Target, Translation machinery-associated protein 22 from Magnoliopsida: MCVVFAGGASASSKTEEVKRLPGGKLKKKDKQEVIIEKIVRNKRKCVTVVKGLDLFGVKLSDASKKLGKKFATGASVVKGPTEKEQIDVQGDISYDVVDFITATWPDVPESAVYFIEDGRKVAAA

Starting minibinder: NLLLKIIIIYYYYILYYYLKILEKIIERIMKIIDKIKDIEENEETDEIYDKLSKKKHILSKIRLILRRFIRILERFLAQ

Folding the sequences together gives this model.
Amino acid sequence: MCVVFAGGASASSKTEEVKRLPGGKLKKKDKQEVIIEKIVRNKRKCVTVVKGLDLFGVKLSDASKKLGKKFATGASVVKGPTEKEQIDVQGDISYDVVDFITATWPDVPESAVYFIEDGRKVAAA
Amino acid sequence: NLLLKIIIIYYYYILYYYLKILEKIIERIMKIIDKIKDIEENEETDEIYDKLSKKKHILSKIRLILRRFIRILERFLAQ
Repeated sequence: MCVVFAGGASASSKTEEVKRLPGGKLKKKDKQEVIIEKIVRNKRKCVTVVKGLDLFGVKLSDASKKLGKKFATGASVVKGPTEKEQIDVQGDISYDVVDFITATWPDVPESAVYFIEDGRKVAAA
Repeated sequence: NLLLKIIIIYYYYILYYYLKILEKIIERIMKIIDKIKDIEENEETDEIYDKLSKKKHILSKIRLILRRFIRILERFLAQ
């Protein structure tokens, strides 16, 4: 059994962000980072998912248009399982997109970009 | 110091040259992958697709690392 939520008491007395608000859900600030993940749809089709650009103030509709044009492929804004919007770009371009993102949106630093490899978050830099 | 900068300029030139070669190789592999992406799926063509995709993935990671290193050299040379 590996599913355990532990409230971390790290730098302050906030040990469990989930219970900050009475009668409501956890109100926590999303960490500003860009997550890039390759998802294989079938043997020959995959999608590069880009999450988190909106956390840096980037309009996702504009970003998807630019990504599609840059890589000559289909790109669209879709809603992920957690209701957060993301950009699906057709093809295996995860490493190619990092330089494009940091060059196109200077507010997104290289240090904030991560890949998902084998289910683990890995720093792009 | 001047000698260090001269050495760094030399390495920058060499690395940039190799980066351009790597970019061309990746482009060619991507074109081949795109051509076989929609052809009939069978054991042979799936194996070729998988090998090329893994090769492109590795080379793309190498390109990213090389560009990061070149960018560091560029910052140093820009003073």

All structures and binding outcomes here were computed predictions, not measurements.

After D46N and R71K, both in its second helix, the binder was predicted to hold the target about as tightly as the starting design did. The starting design had no reliable placement on the target. In the variant, Asn46 hydrogen-bonded to target Arg44 and Lys71 formed a salt bridge with target Glu110, but these contacts brought no clear advantage. The starting sequence remained the working design.

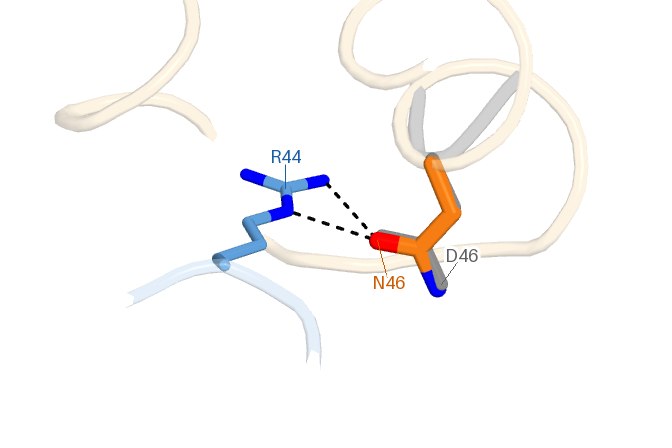
D46N beside target Arg44, with the old binder laid onto the new pose (old side chain gray, new one orange, target residues blue). Dashes in these pictures mark polar contacts in a single prediction; a bond that most other predictions lack is treated as absent in the text.

For the variant carrying I39T and E41W, in the loop between the binder's helices, the predicted affinity declined. Neither it nor the working design could be placed with confidence, so no contacts explained the decline. Both mutations were dropped.

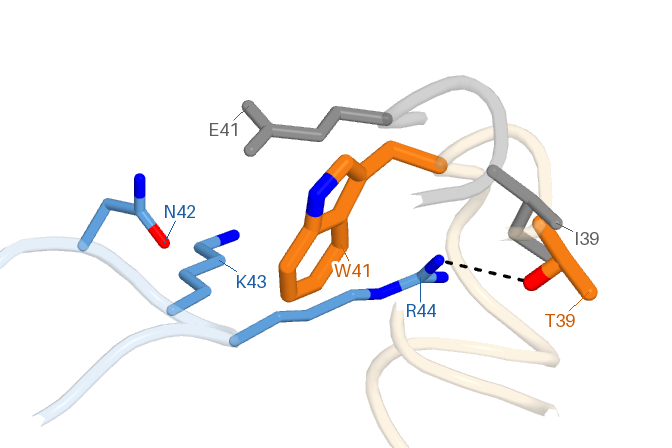
E41W and I39T with target Asn42, Lys43 and Arg44.

The H57R variant, changed in the second helix, outperformed the working design in the predictions. A defined pose emerged, with Arg57 forming a salt bridge to target Asp92 and resting against target Tyr95. Arginine's reach and dependable positive charge probably suited this acid and aromatic ring well enough to offset the like charge of nearby target Lys38. H57R was kept.

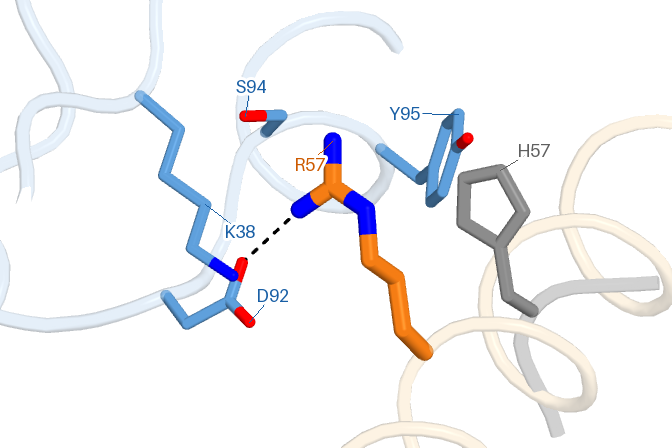
H57R with target Lys38, Asp92, Ser94 and Tyr95, the old binder laid onto the new pose.

Where Y49E was made, early in the second helix, the modelled affinity fell sharply. Tyr49 had lain against Arg44 in a target loop, and with glutamate the binder lost its defined pose. An opposite charge was apparently no substitute for a large neutral side chain beside this arginine. Tyr49 stayed.

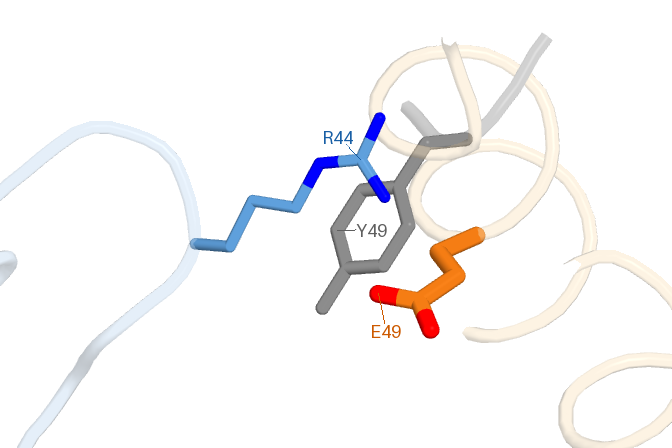
Y49E beside target Arg44, the variant laid onto the earlier pose.

After D46W, the binder was expected to grip the target more tightly than the working design did. The salt bridge from Asp46 to target Arg44 gave way to tryptophan packing against that arginine, and the pose shifted. Binder Lys56 gained a hydrogen bond to the backbone of target Asp92 and a salt bridge with target Asp96, while Arg57 gained a hydrogen bond to target Ser94. Binder Glu43, Glu44 and Tyr49 lost contacts with target Arg44. The benefit may have come from the repositioning as much as from the ring itself. D46W was carried forward.

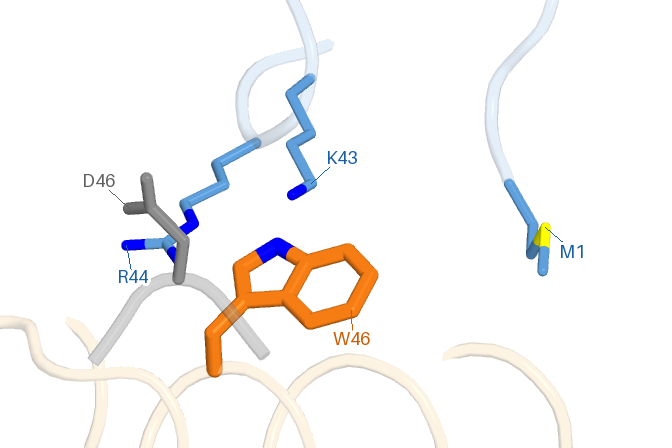
D46W with target Met1, Lys43 and Arg44, the old binder laid onto the new pose.

For the variant combining D50Y, K61I and R71A along the second helix, the computed affinity declined steeply, and no reliable pose remained. Previously, Asp50 had only grazed target Met1, Lys61 had leaned on target Tyr95, and Arg71 had formed a salt bridge with target Glu110. Disturbing the latter two contacts was a plausible cause, but the mutations could not be separated. None was kept.

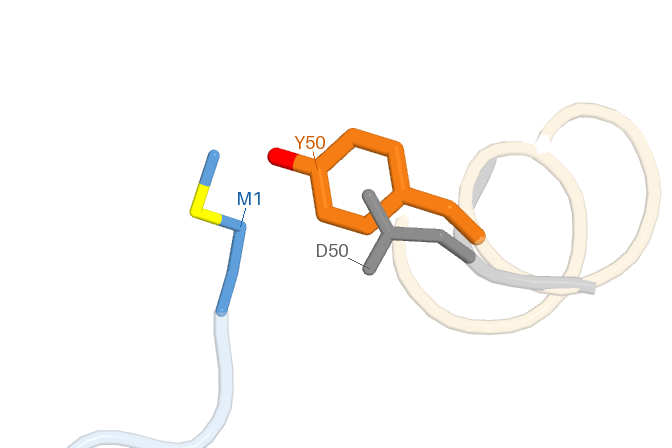
D50Y beside target Met1, the variant laid onto the earlier pose.

The S60K variant fell far short of the working design in predicted binding. Ser60, midway along the second helix, had touched Tyr95 and hydrogen-bonded to Asp96, both in a target helix. With lysine, the binder could no longer be placed confidently, perhaps because this particular pose left little room for a long side chain. The mutation was set aside.

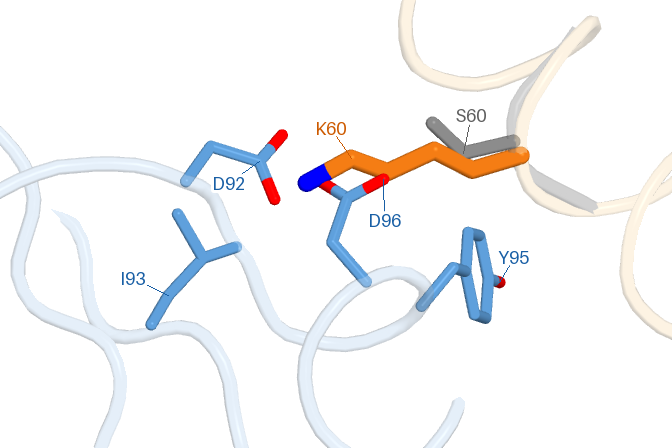
S60K with target Asp92, Ile93, Tyr95 and Asp96, the variant laid onto the earlier pose.

Where E47K and L64Y were made in the second helix, the predicted affinity climbed. Position 47 had no consistent target contact before or after. Leu64 had packed against target Tyr95 and Phe115, whereas Tyr64 covered target Val98, Asp99, Phe115 and Ala124 and hydrogen-bonded to target Glu110 and the Ala124 backbone. The pose shifted, bringing binder Glu41, Thr45 and Tyr49 into new contacts with target Arg44, while Arg57, Arg63 and Arg68 lost polar links to target Tyr95, Asp99 and Ala125, respectively. The ring probably filled this largely hydrophobic patch better, although its effect was not isolated. Both mutations were kept.

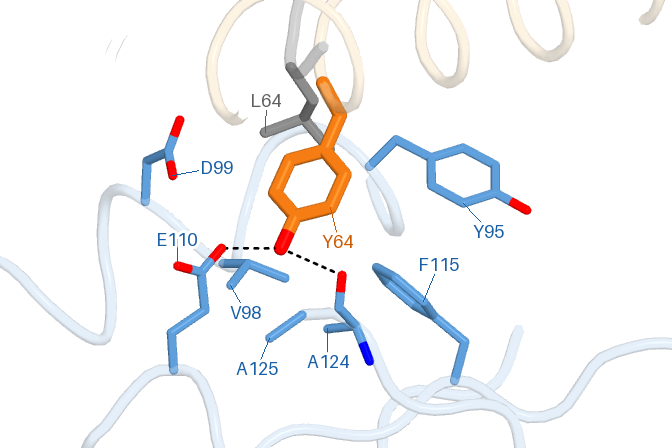
L64Y with target Tyr95, Val98, Asp99, Glu110, Phe115, Ala124 and Ala125.

After the reversion R57H, the binder was predicted to hold on more loosely than the working design. Histidine still lay against target Tyr95, but offered target Asp92 a hydrogen bond in place of a salt bridge and no longer reached target Lys38 or Ser94. New packing between Tyr64 and target Tyr95 did not compensate. Length and charge again seemed to matter, and Arg57 stayed.

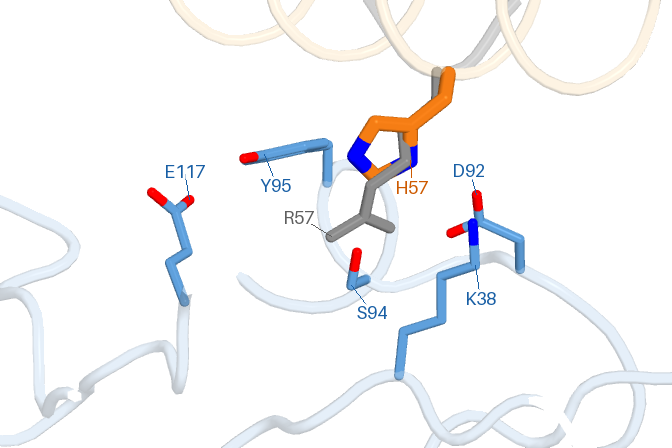
R57H with target Lys38, Asp92, Ser94, Tyr95 and Glu117.

For the E41D, Y64W and R71K variant, the modelled affinity dropped heavily. Asp41 kept the salt bridge to target Arg44 but lost the packing. Trp64 picked up target Tyr95 while giving up target Val98, Asp99 and Glu110. Lys71 paired only with target Glu110, where arginine had also reached Asp99. Binder Thr45 and Tyr49 lost their hydrogen bonds to target Arg44 as well. Several losses may have added up, and all three mutations were discarded.

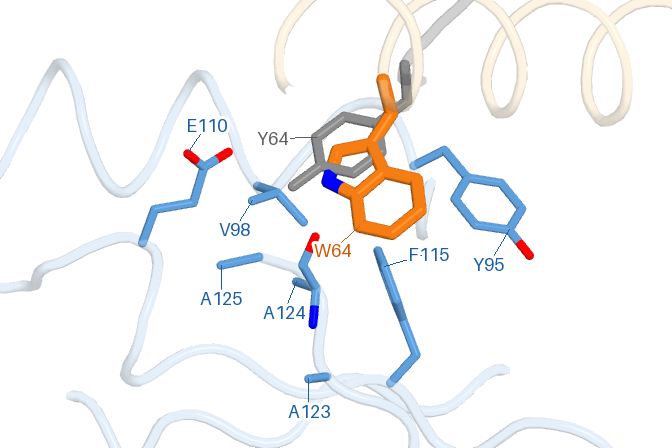
Y64W with target Tyr95, Val98, Glu110, Phe115, Ala123, Ala124 and Ala125.

The Y64E variant underperformed the working design by a wide predicted margin and had no dependable pose. Glutamate removed the ring that had covered target Val98 and Phe115, and probably brought a negative charge close to target Asp99 and Glu110. The working design kept Tyr64.

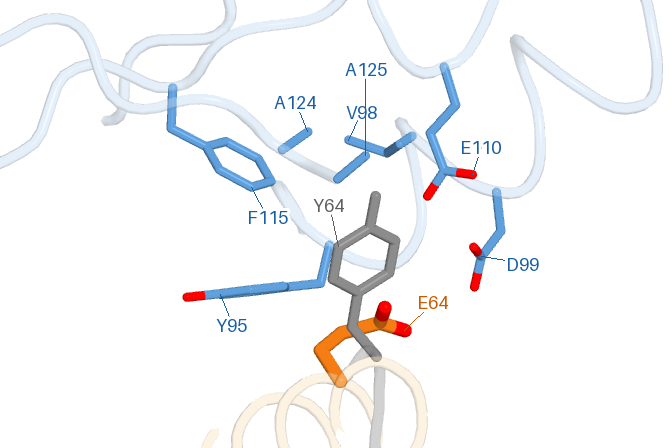
Y64E with target Tyr95, Val98, Asp99, Glu110, Phe115, Ala124 and Ala125.

Where Y49M was made, the computed affinity was preserved. Tyr49 had packed against target Arg44 and hydrogen-bonded to its backbone, whereas methionine made no lasting contact. Packing by Glu41 and a hydrogen bond from Thr45 to the same arginine also disappeared. The contacts did not explain why this cost so little. Y49M was not adopted.

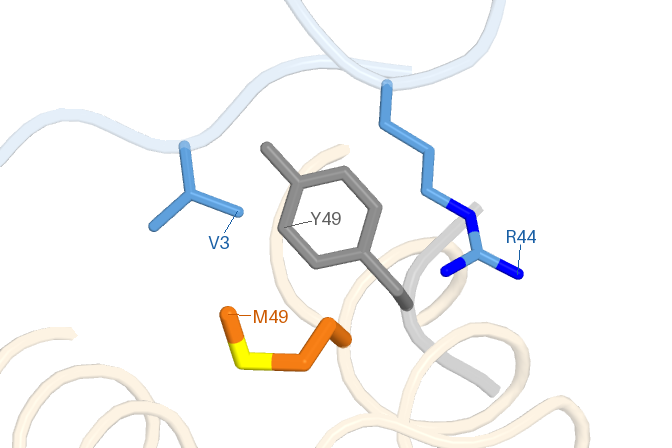
Y49M with target Val3 and Arg44.

After R63K, in the second helix, the binder's predicted hold was looser than the working design's. Arg63 had formed a salt bridge with target Asp96, which lysine scarcely reached. Arg57 gained a salt bridge to target Glu117 but lost its hydrogen bond to target Ser94, and Arg68 lost packing against target Glu110. Charge alone seemed insufficient without arginine's longer reach, so Arg63 stayed.

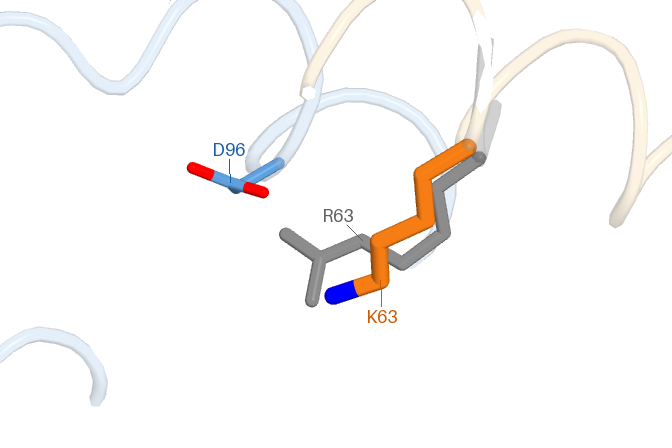
R63K beside target Asp96.

For the K61R variant, the expected affinity declined. Both side chains rested on target Tyr95, and Arg57 even gained a salt bridge with target Glu117, so the contacts left the decline unexplained. Lys61 was retained.

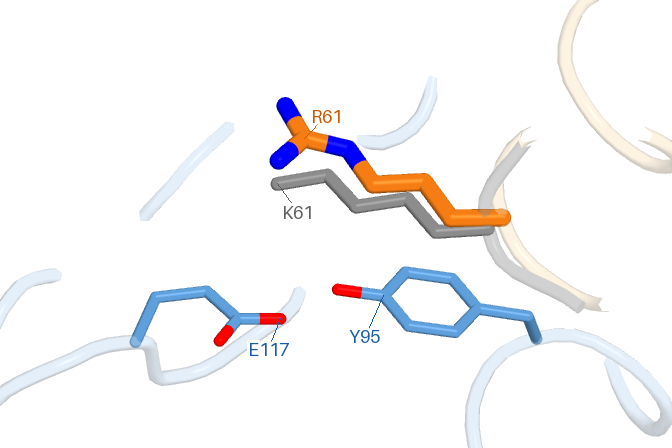
K61R with target Tyr95 and Glu117.

The R68V variant, changed late in the second helix, was predicted to bind far less well than the working design. Arg68 had packed against target Glu110 and Ala125 and formed a salt bridge with that glutamate, which valine only brushed. Thr45 also lost its hydrogen bond to target Arg44. A short, uncharged side chain was probably a poor partner for this acidic site, and Arg68 stayed.

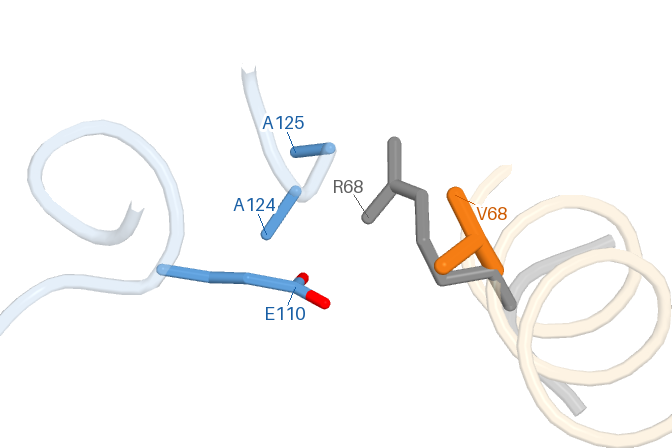
R68V with target Glu110, Ala124 and Ala125.

Where S60K was made again, now alongside Lys47 and Tyr64, the predicted affinity rose. In this pose Ser60 had only skimmed target Tyr95 and Asp96. Lys60 packed against Asp96 and formed a salt bridge with it, while binder Lys56 lost its links to target Asp92 and Asp96. The intervening shift in pose had probably made serine dispensable and opened room for lysine, which would explain the opposite outcomes of one mutation. S60K was carried forward.

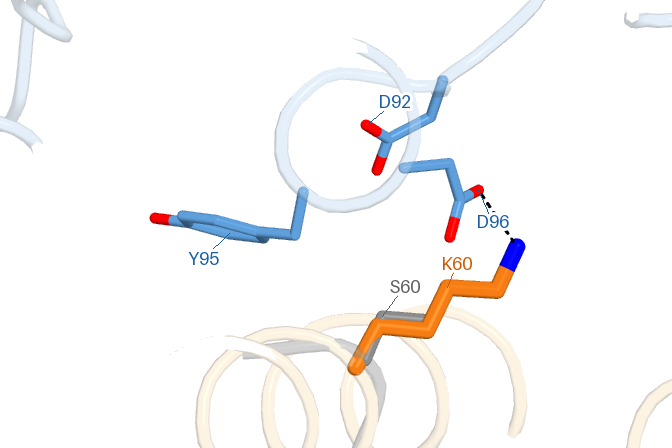
S60K with target Asp92, Tyr95 and Asp96.

After I39M, W46N and Y64F, the binder was modelled as holding on more tightly than the working design. Ile39 had made only glancing contact with target Arg44, and Met39 had no regular partner. Asn46 preserved tryptophan's packing against target Lys43 and added a hydrogen bond to target Arg44. Phe64 gave up tyrosine's hydrogen bonds but added target Tyr95 to its packing against Val98, Phe115 and Ala124, suggesting that the ring mattered more than the hydroxyl. Arg68 gained a salt bridge with target Asp99 while losing packing on target Glu110 and its contacts with target Ala124 and Ala125. No single mutation could be credited, and all three were kept.

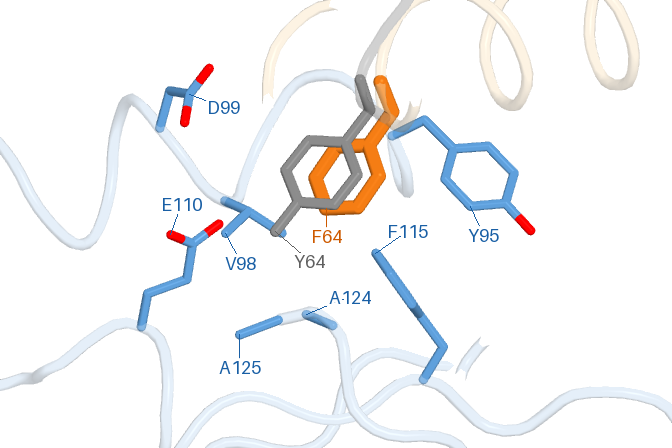
Y64F with target Tyr95, Val98, Asp99, Glu110, Phe115, Ala124 and Ala125.

For the Y49F variant, the predicted affinity held steady. Either ring lay against target Arg44, so the hydroxyl appeared to add little here. The working design kept Tyr49.

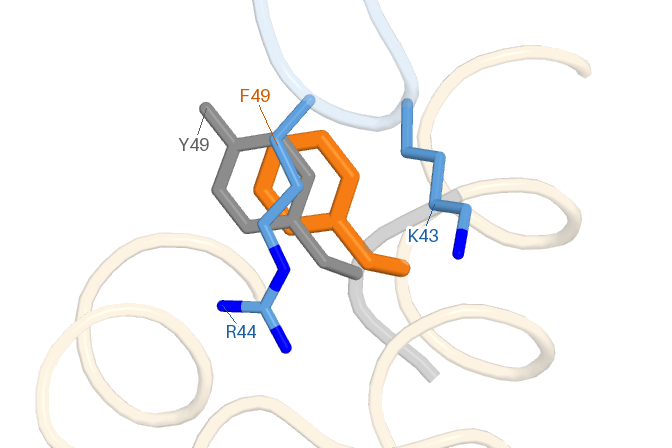
Y49F with target Lys43 and Arg44.

The variant with E41Y and K61L trailed the working design in computed binding. Like the residues they replaced, Tyr41 packed against target Arg44 and Leu61 against target Tyr95. The Met39 backbone and Tyr49 gained hydrogen bonds to target Arg44, while Asn46 lost its packing on target Lys43. Removing two charges may have weakened the electrostatic match, but the contacts gave no clear cause. Neither mutation was kept.

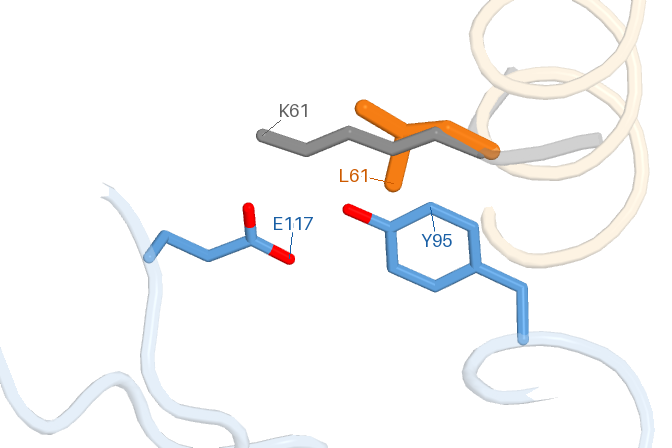
K61L with target Tyr95 and Glu117.

The best design overall carried I39M, D46N, E47K, H57R, S60K and L64F relative to the start. It had a confidently modelled interface and was predicted to bind far better than the starting design.

Final sequence: NLLLKIIIIYYYYILYYYLKILEKIIERIMKIIDKIKDMEENEETNKIYDKLSKKKRILKKIRFILRRFIRILERFLAQ

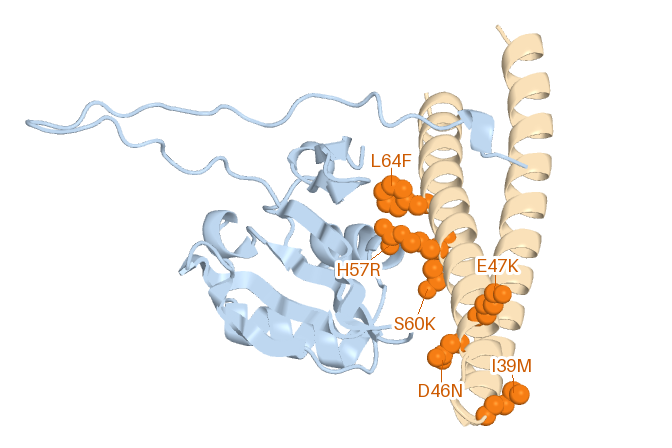
The whole final complex, with the target pale blue, the binder pale orange and side chains that differ from the start as orange spheres.

Taken together, the predictions favored a binder helix with an aromatic ring flanked by long, positively charged side chains. Phe64 sat on target Tyr95, Val98, Phe115 and Ala124, and tyrosine also served at that position. Arg57 paired with target Asp92 and Glu117, Lys60 and Arg63 with target Asp96, Arg68 with target Asp99 and Glu110, and Arg71 with Asp99, while Lys61 lay against target Tyr95. Lysine at position 60 was favored only after the pose had shifted with E47K and L64Y. At a second site, target Arg44 was held by hydrogen bonds from binder Thr45, Asn46 and the Ile36 backbone, and by packing from Glu41 and Tyr49, where phenylalanine or methionine could replace the tyrosine.

On the binder, the predictions disfavored glutamate at 49 or 64, shorter replacements for the arginines at 57, 63 and 68, and arginine at 61. Tryptophan at 64 and hydrophobic side chains at 61 also fared poorly, though only tested alongside other mutations. Even swaps between lysine and arginine could lower predicted affinity, so the shape and reach of each side chain appeared to matter along with its charge.